# Substitutions in a nanobody against a prolyl 4-hydroxylase domain protein

The target is a prolyl 4-hydroxylase alpha subunit domain-containing protein from Mycobacteriaceae.

Target sequence: MSTLAQRLEHDRIAWDDNFLSPQDCAAFVEGLQFALWRRSSVVSRAPAGQLKSFQSPRRTSQSTTQYWFPDDLRPRLADLESAVCTALGVEAARLEYWQALRYGYRTGFKRHHDAGLFATEPGGERATTVLLYLHSPDEGGSTWFPNLHLSVAARAGRLLAWKNLAPDGSPDPVMDHVARQVRKGRKIALTTWARVNHGARQ

Starting nanobody, numbered sequentially along the chain: EVQLVESGGGLVQPGGSLTLSCAASGFTISSEINAWYRQAPGKKRELVAGVPPGGAVDYMDSVKGRFTISRDNAKNSVYLQMNSLRAEDTAVYYCAAEGPDLRSKTYWGQGTLVTVSS

Computed backbone of the complex, before any changes:
Amino acid sequence: MSTLAQRLEHDRIAWDDNFLSPQDCAAFVEGLQFALWRRSSVVSRAPAGQLKSFQSPRRTSQSTTQYWFPDDLRPRLADLESAVCTALGVEAARLEYWQALRYGYRTGFKRHHDAGLFATEPGGERATTVLLYLHSPDEGGSTWFPNLHLSVAARAGRLLAWKNLAPDGSPDPVMDHVARQVRKGRKIALTTWARVNHGARQ
Amino acid sequence: EVQLVESGGGLVQPGGSLTLSCAASGFTISSEINAWYRQAPGKKRELVAGVPPGGAVDYMDSVKGRFTISRDNAKNSVYLQMNSLRAEDTAVYYCAAEGPDLRSKTYWGQGTLVTVSS
């Protein structure tokens, strides 16, 4: 088990400041400009139990998913996925498809939790969040964990990961977080989640 | 043998319409990400539209509202309906099938030329 995986297991949140080189970050940013981007959605569960997706002023980023990355990014993403899985001790079969996120001036994502909606979905609940910053904003854009009193700057090349679930499998409220507004420049990131079980990509 | 065969390209006036077809053989297209790419002379190949195995279709911004991608699983085929064509839509159009595994080979057709000219 790697040092990063050991820290993640023990501290439930861990990061590596130099996970990707500046050159690899730039290559992803260049390729992702040709992805199919849309305004980000939020997900909730309706009273009847179905997941619903909608646009909300609480989340003002743009998103794209692995489906819509240009084909020439696939080998680079495959290498990144292998490196992330090795570093965090996570099986690729547990991952959701990657998403990319981009934030411009005054965009962000208000306080939320990544787990709580997927327990009955293929793959089960989001056990681990994986966040990789590709492009640093000039000002703002940190990932803020109010209950940990922890602010993580959106530094290009930094991998950040955290465990979402308490030992009983319920969402751990300690991991509530905010994507603070970008005040200058752009923030670009890749994200995925490791589910409790295999099958999220089916 | 896996094959993708595009058809339906041609010369059309601005404002006109074309339907591109992509017939797949040797695999089931519904298990793949099916996409249309295009490449104009001297330009990088760009993703135009896609349909994932179970998900919603999507389009590049410049074609949204004018192009429609669809998949017919019974015919193992993907289509691109192109309406309100513009000179800047002139390109060779390629059908692609991309496996969900990032290391899977992407299959490409040979391309079909679309020319939009007066």

All structures and binding outcomes here are computational predictions, not measurements.

## L102M

Q: Binder L102, in CDR3, rests against target Q66, R74, L77 and A78. What happens when methionine replaces it?

A: The variant is expected to reduce affinity sharply, so the starting design remains the reference. No reliable binding pose emerges. Both residues are hydrophobic, which suggests that hydrophobicity alone does not satisfy this site.

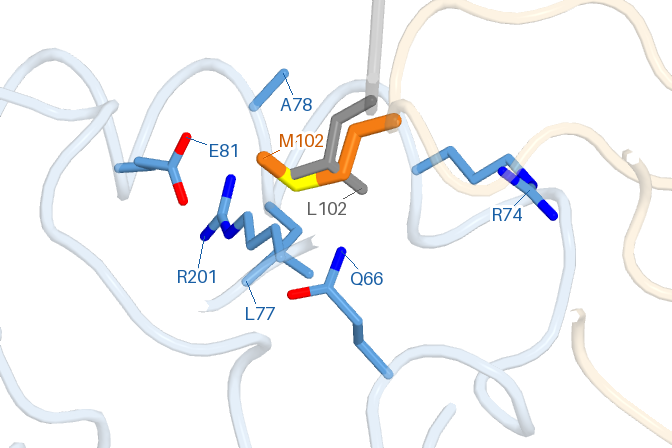
L102M near target Q66, R74, L77, A78, E81 and R201, with the old side chain gray, the new one orange and target residues blue. Only one of the repeated predictions is pictured each time, with dashes for its possible hydrogen bonds; the description keeps to bonds found in a majority of the models.

## L102E

Q: How does glutamate fare in place of the same leucine, beside target Q66, R74, L77 and A78?

A: It greatly underperforms in silico and is dropped. The binder cannot be placed with confidence. Despite the nearby target R74, burying a carboxylate against L77 and A78 is probably costly.

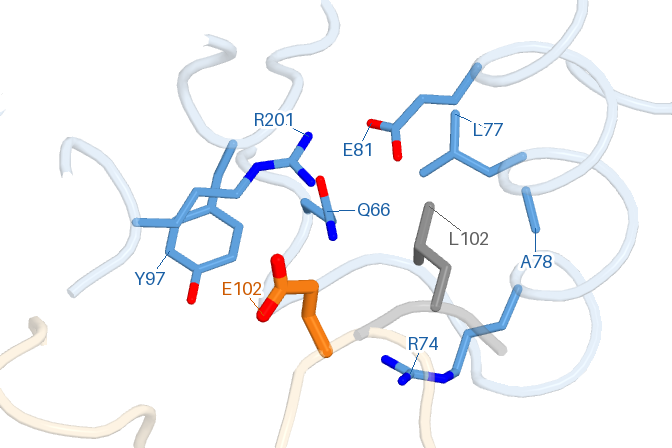
L102E laid onto the reference pose, with target Q66, R74, L77, A78, E81, Y97 and R201.

## G50Y

Q: Binder G50, in CDR2, only grazes target W68. What does a tyrosine do here?

A: The predicted effect is negative, and glycine stays. The new ring packs against target Y67 and W68, but the pose shifts. Contacts form elsewhere, while binder Y37 loses its hydrogen bond to the target D71 backbone, and binder L47 and P52 leave target L36 and W68, respectively. The ring may fit only by displacing its neighbors.

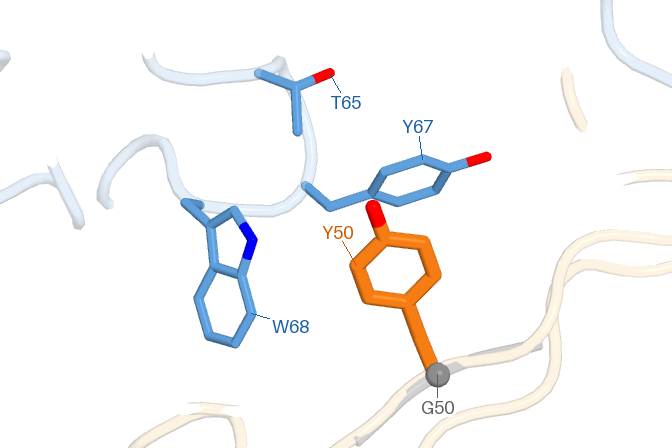
G50Y with the old binder laid onto the new pose, beside target T65, Y67 and W68.

## E98M and G99P

Q: In CDR3, binder E98 forms a salt bridge with target R74 but lies near the like-charged D71. The backbone of binder G99 hydrogen-bonds to R74. What follows from substituting methionine and proline?

A: The pair is predicted to stabilize the complex and becomes the reference. M98 lightly touches target Y67, D71 and R74, and P99 keeps the backbone bond. Relief of charge repulsion may outweigh the lost salt bridge, and proline may stiffen the loop, but their contributions cannot be separated.

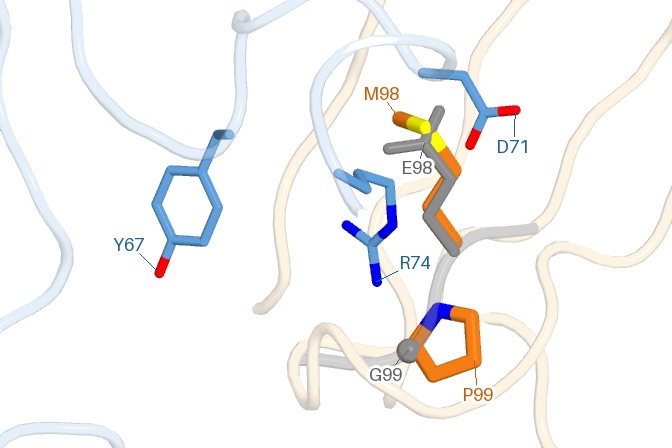
E98M and G99P with target Y67, D71 and R74.

## Y59L

Q: Binder Y59, in CDR2, hydrogen-bonds to target R38 through its backbone. How does leucine compare?

A: Predicted affinity is about the same, and the reference stands. Leucine makes the same bond, which does not need the aromatic ring.

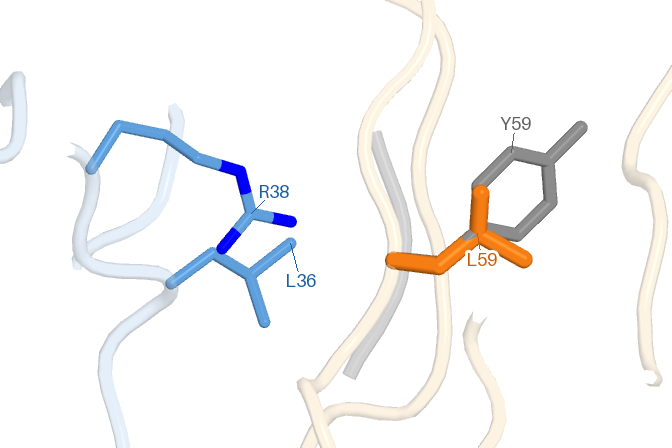
Y59L with target L36 and R38.

## L102E alongside M98 and P99

Q: With M98 and P99 in its loop, binder L102 still contacts target Q66, R74, L77 and A78. What does glutamate do in this setting?

A: It is predicted to destabilize the complex severely, so leucine is retained. Again there is no dependable pose. Removing the binder's negative charge at 98 apparently does not make one acceptable at 102.

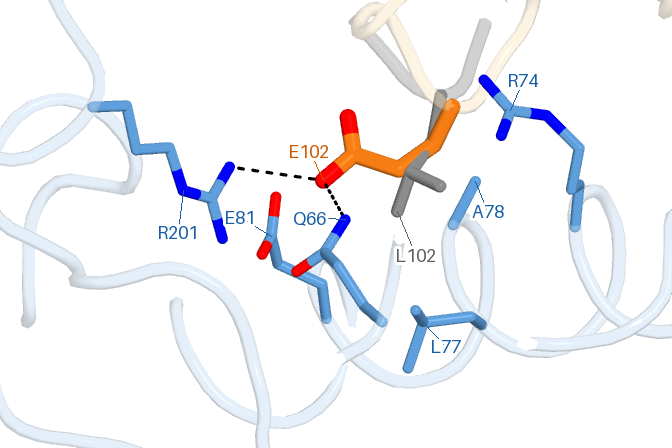
L102E with target Q66, R74, L77, A78, E81 and R201.

## P52L

Q: Binder P52, in CDR2, lies against target Y67 and W68. What is the effect of leucine?

A: It is expected to enhance affinity and is carried forward. L52 contacts the same rings, and binder M98 now packs against target D71. A larger, more adaptable nonpolar side chain may cover the aromatic patch better.

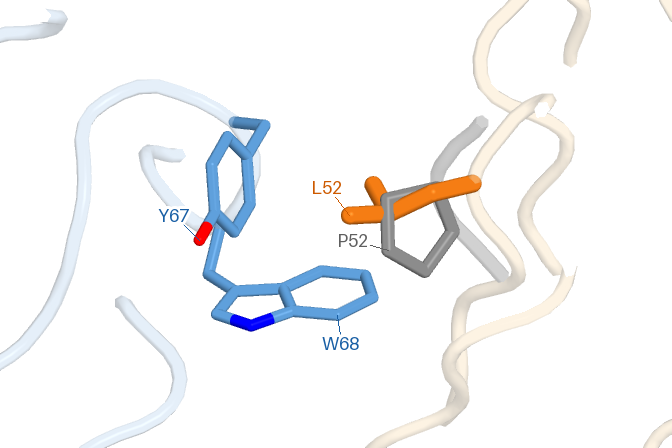
P52L with target Y67 and W68.

## G50D and P99A

Q: Binder G50 brushes target L36 and W68, while binder P99 makes a backbone hydrogen bond to target R74. What if they become aspartate and alanine?

A: The predicted effect is strongly negative, and neither is kept. Without a trustworthy pose, the cause is uncertain. A charge beside hydrophobic residues, a looser CDR3 or both could be responsible.

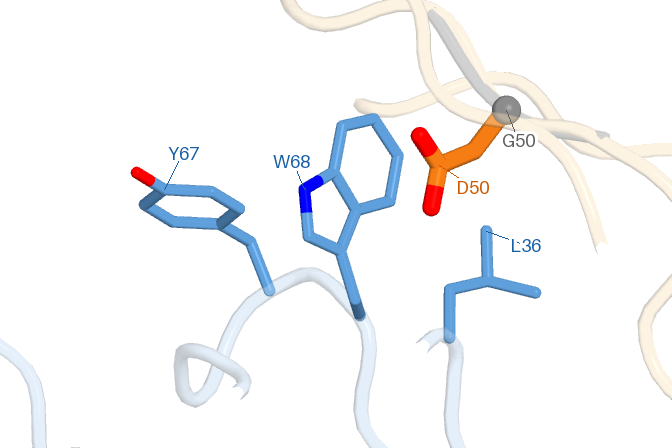
G50D laid onto the reference pose, with target L36, Y67 and W68.

## M98Q and L102Q

Q: Binder M98 rests on target D71, and binder L102 on target Q66, R74, L77 and A78. How does glutamine at both positions fare?

A: The variant roughly matches the reference in silico and is not adopted. Q98 hydrogen-bonds to target D71. Q102 hydrogen-bonds to target Q66 and E81 while still packing against R74 and A78. These bonds may compensate for lost nonpolar contact, something methionine at 102 could not readily do, although one substitution could also mask the other.

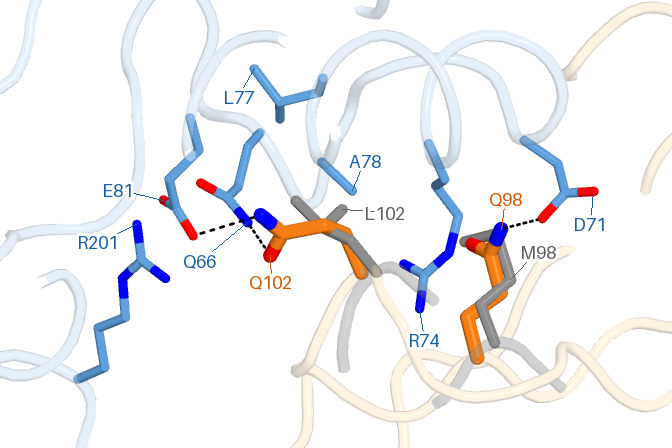
L102Q and M98Q with target Q66, D71, R74, L77, A78, E81 and R201.

## D58A

Q: Binder D58, in CDR2, contacts target L36, R38 and W68 and forms a salt bridge with R38. What does alanine do?

A: It outperforms the reference in silico and takes its place. A58 still packs against L36 and W68, though the salt bridge is gone, as is the packing of binder M98 on target D71. Holding a carboxylate against this hydrophobic patch probably costs more than the salt bridge repays.

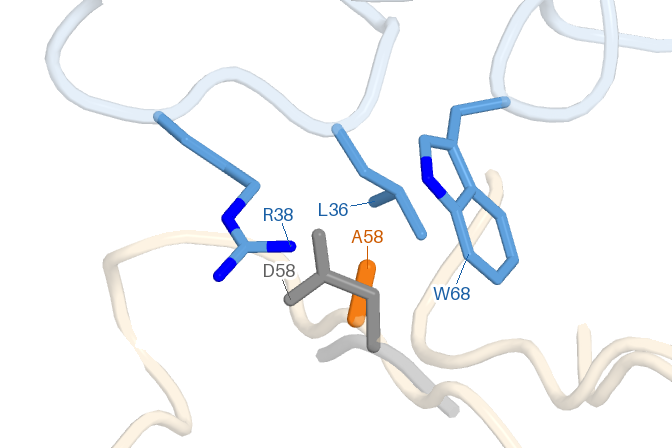
D58A with target L36, R38 and W68.

## R103H

Q: Binder R103, in CDR3, packs against target A78, hydrogen-bonds to its backbone and to S82, and forms a salt bridge with D79. How does histidine compare?

A: Little change in affinity is expected, and arginine stays. H103 merely skims A78, while binder P100 gains contact with target Y97. The contacts do not readily explain why losing so much matters so little.

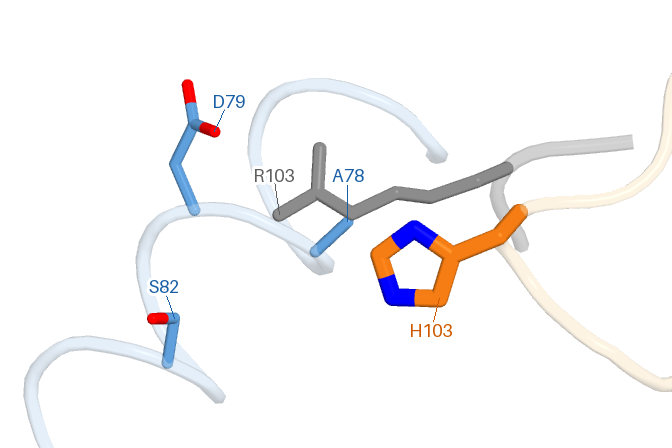
R103H with target A78, D79 and S82.

## A58G

Q: Binder A58 sits against target L36 and W68. What happens when glycine removes its methyl group?

A: The predicted effect is neutral, so the reference keeps alanine. G58 has only faint contact with target L36, R38 and W68. However, binder V57 gains a backbone hydrogen bond to R38, and binder M98 packs against target D71 again. The earlier gain at 58 may therefore owe more to removing aspartate than to alanine itself.

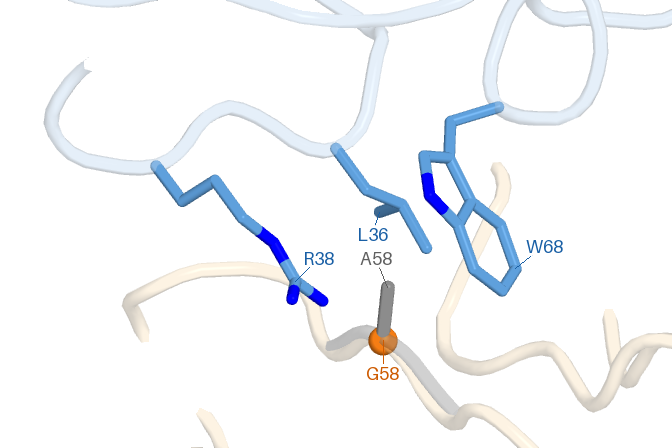
A58G with target L36, R38 and W68.

## V57W

Q: Binder V57, in CDR2, scarcely reaches target W68. What does tryptophan change?

A: Predicted stability is essentially unchanged, and valine remains. W57 makes the same marginal contact, suggesting that its added bulk lies mostly outside the interface.

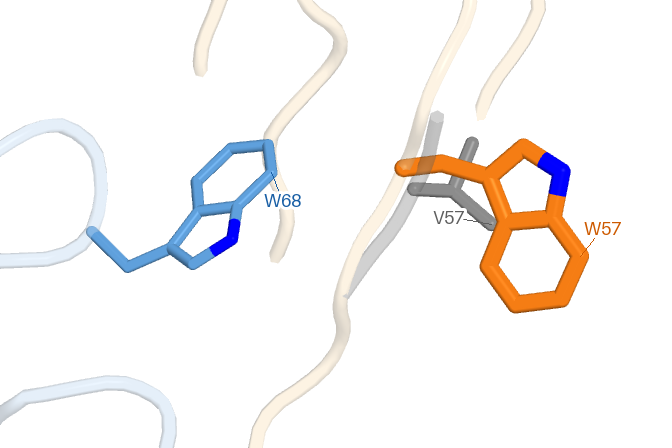
V57W with target W68.

## P100F

Q: Binder P100, in CDR3, lightly touches target Q66, R74 and Y97. How does phenylalanine fare?

A: It is predicted to stabilize the complex and joins the reference. F100 packs against target Y67 and Y97, and binder M98 settles against target D71 and R74. The ring probably fills space beside the tyrosines that proline leaves open.

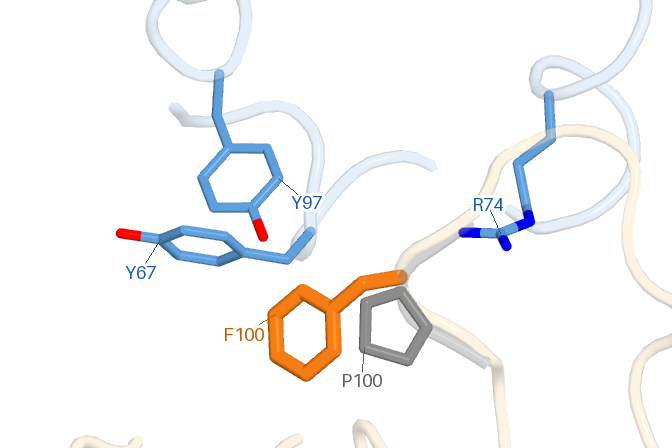
P100F with target Y67, R74 and Y97.

## L102R

Q: Binder L102 continues to lie against target Q66, R74, L77 and A78. What is the effect of arginine?

A: A large reduction in affinity is expected, and the substitution is discarded. R102 only grazes target R74 and E81. Binder S104 gains a backbone bond to R74, but binder R103 loses its hold on target A78, and binder M98 its packing on target D71. Arginine may be too long for the site and repelled by R74.

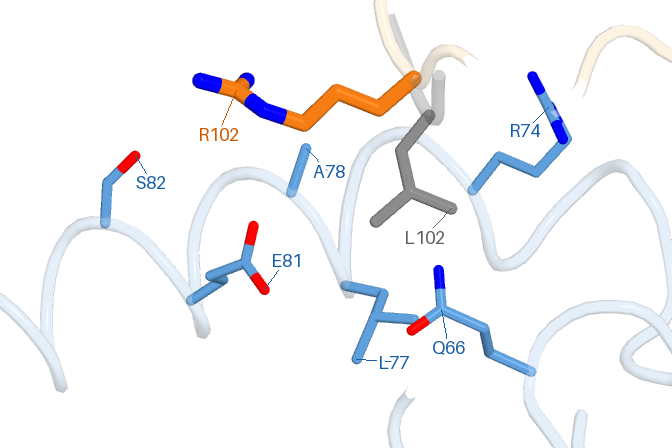
L102R with target Q66, R74, L77, A78, E81 and S82.

## L52E and Y59F

Q: Binder L52 covers target Y67 and W68, while binder Y59 now just brushes target L36 and W37. What follows from glutamate and phenylalanine, respectively?

A: The variant underperforms in silico, leaving the reference in place. E52 still contacts both rings, and F59 grazes L36. Binder L47 gains contact with target W68, but binder M98 loses its packing on target D71 and R74, as does binder L102 on target Q66. Charge on the aromatic patch is a plausible cause, though neither substitution is tested alone.

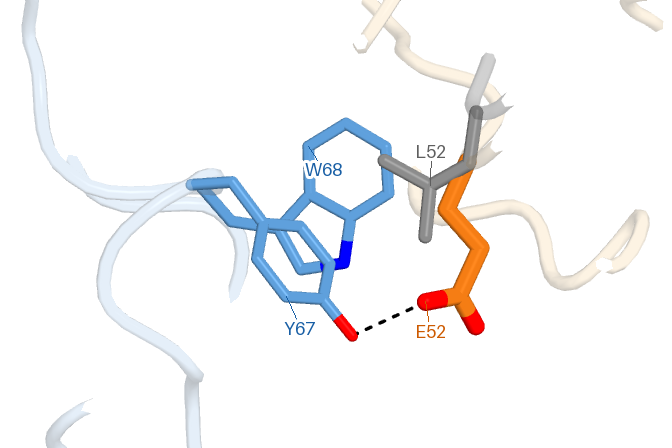
L52E with target Y67 and W68.

## R103S

Q: Binder R103 packs against target A78, hydrogen-bonds to its backbone and pairs with target D79. What does serine do?

A: It is predicted to destabilize the complex and is not kept. S103 makes no persistent target contact, and binder M98 loses its packing on target R74. Since histidine is tolerated in an earlier reference, serine's small size may matter more than the missing salt bridge.

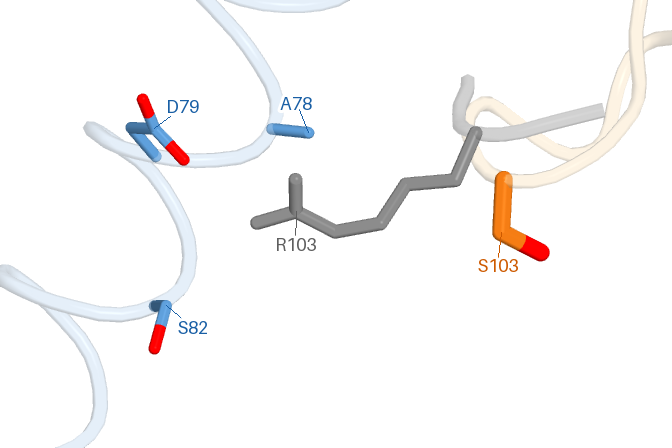
R103S with target A78, D79 and S82.

## D101E

Q: Binder D101, in CDR3, makes a backbone hydrogen bond to target R74. How does the longer glutamate compare?

A: The predicted effect is negligible, and aspartate stays. E101 preserves both the charge and the backbone bond, so the extra length seems unimportant.

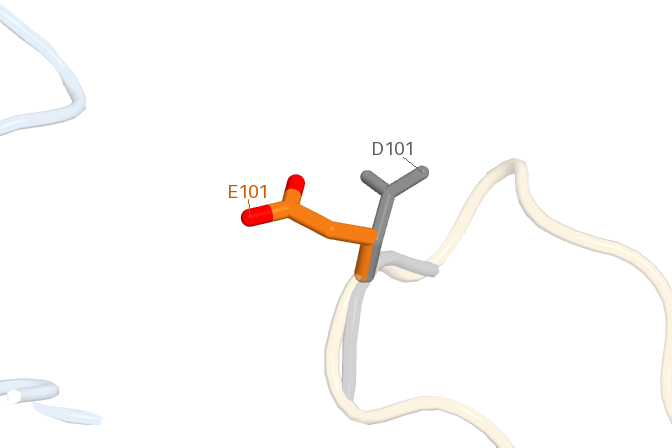
D101E, with no target residue close enough to be drawn.

## The final design

The best design carries P52L, D58A, E98M, G99P and P100F. It far outperforms the starting nanobody in silico, and its interface is predicted with confidence.

Final sequence: EVQLVESGGGLVQPGGSLTLSCAASGFTISSEINAWYRQAPGKKRELVAGVLPGGAVAYMDSVKGRFTISRDNAKNSVYLQMNSLRAEDTAVYYCAAMPFDLRSKTYWGQGTLVTVSS

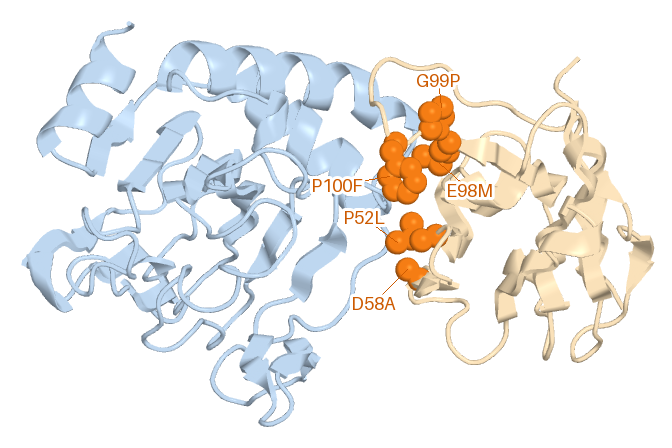
The final complex, with the target pale blue, the binder pale orange and side chains that differ from the start as orange spheres.

## What this target wants from a binder

The predictions favor nonpolar cover for target L36, Y67, W68 and Y97. The binder supplies it with leucine at 52, an aromatic ring at 100 and a small, uncharged residue at 58, supported by I33 and L47.

Along the target helix from D71 to D79, they favor binder M98 and P99 as a pair, backbone hydrogen bonds from 99 and 101 to target R74, and arginine or histidine at 103. Binder Y37, T106 and W108 also engage target D71, though they are untested. Binder position 102 is especially selective: leucine suits it, and glutamine is tolerated alongside M98Q.

In the binder, the predictions argue against glutamate, arginine or methionine at 102, tyrosine at 50, aspartate at 58 and serine at 103. Acidic residues at 50 and 52 also look unfavorable, although that evidence comes from paired substitutions. The single substitutions at 57, 59 and 101 make little predicted difference.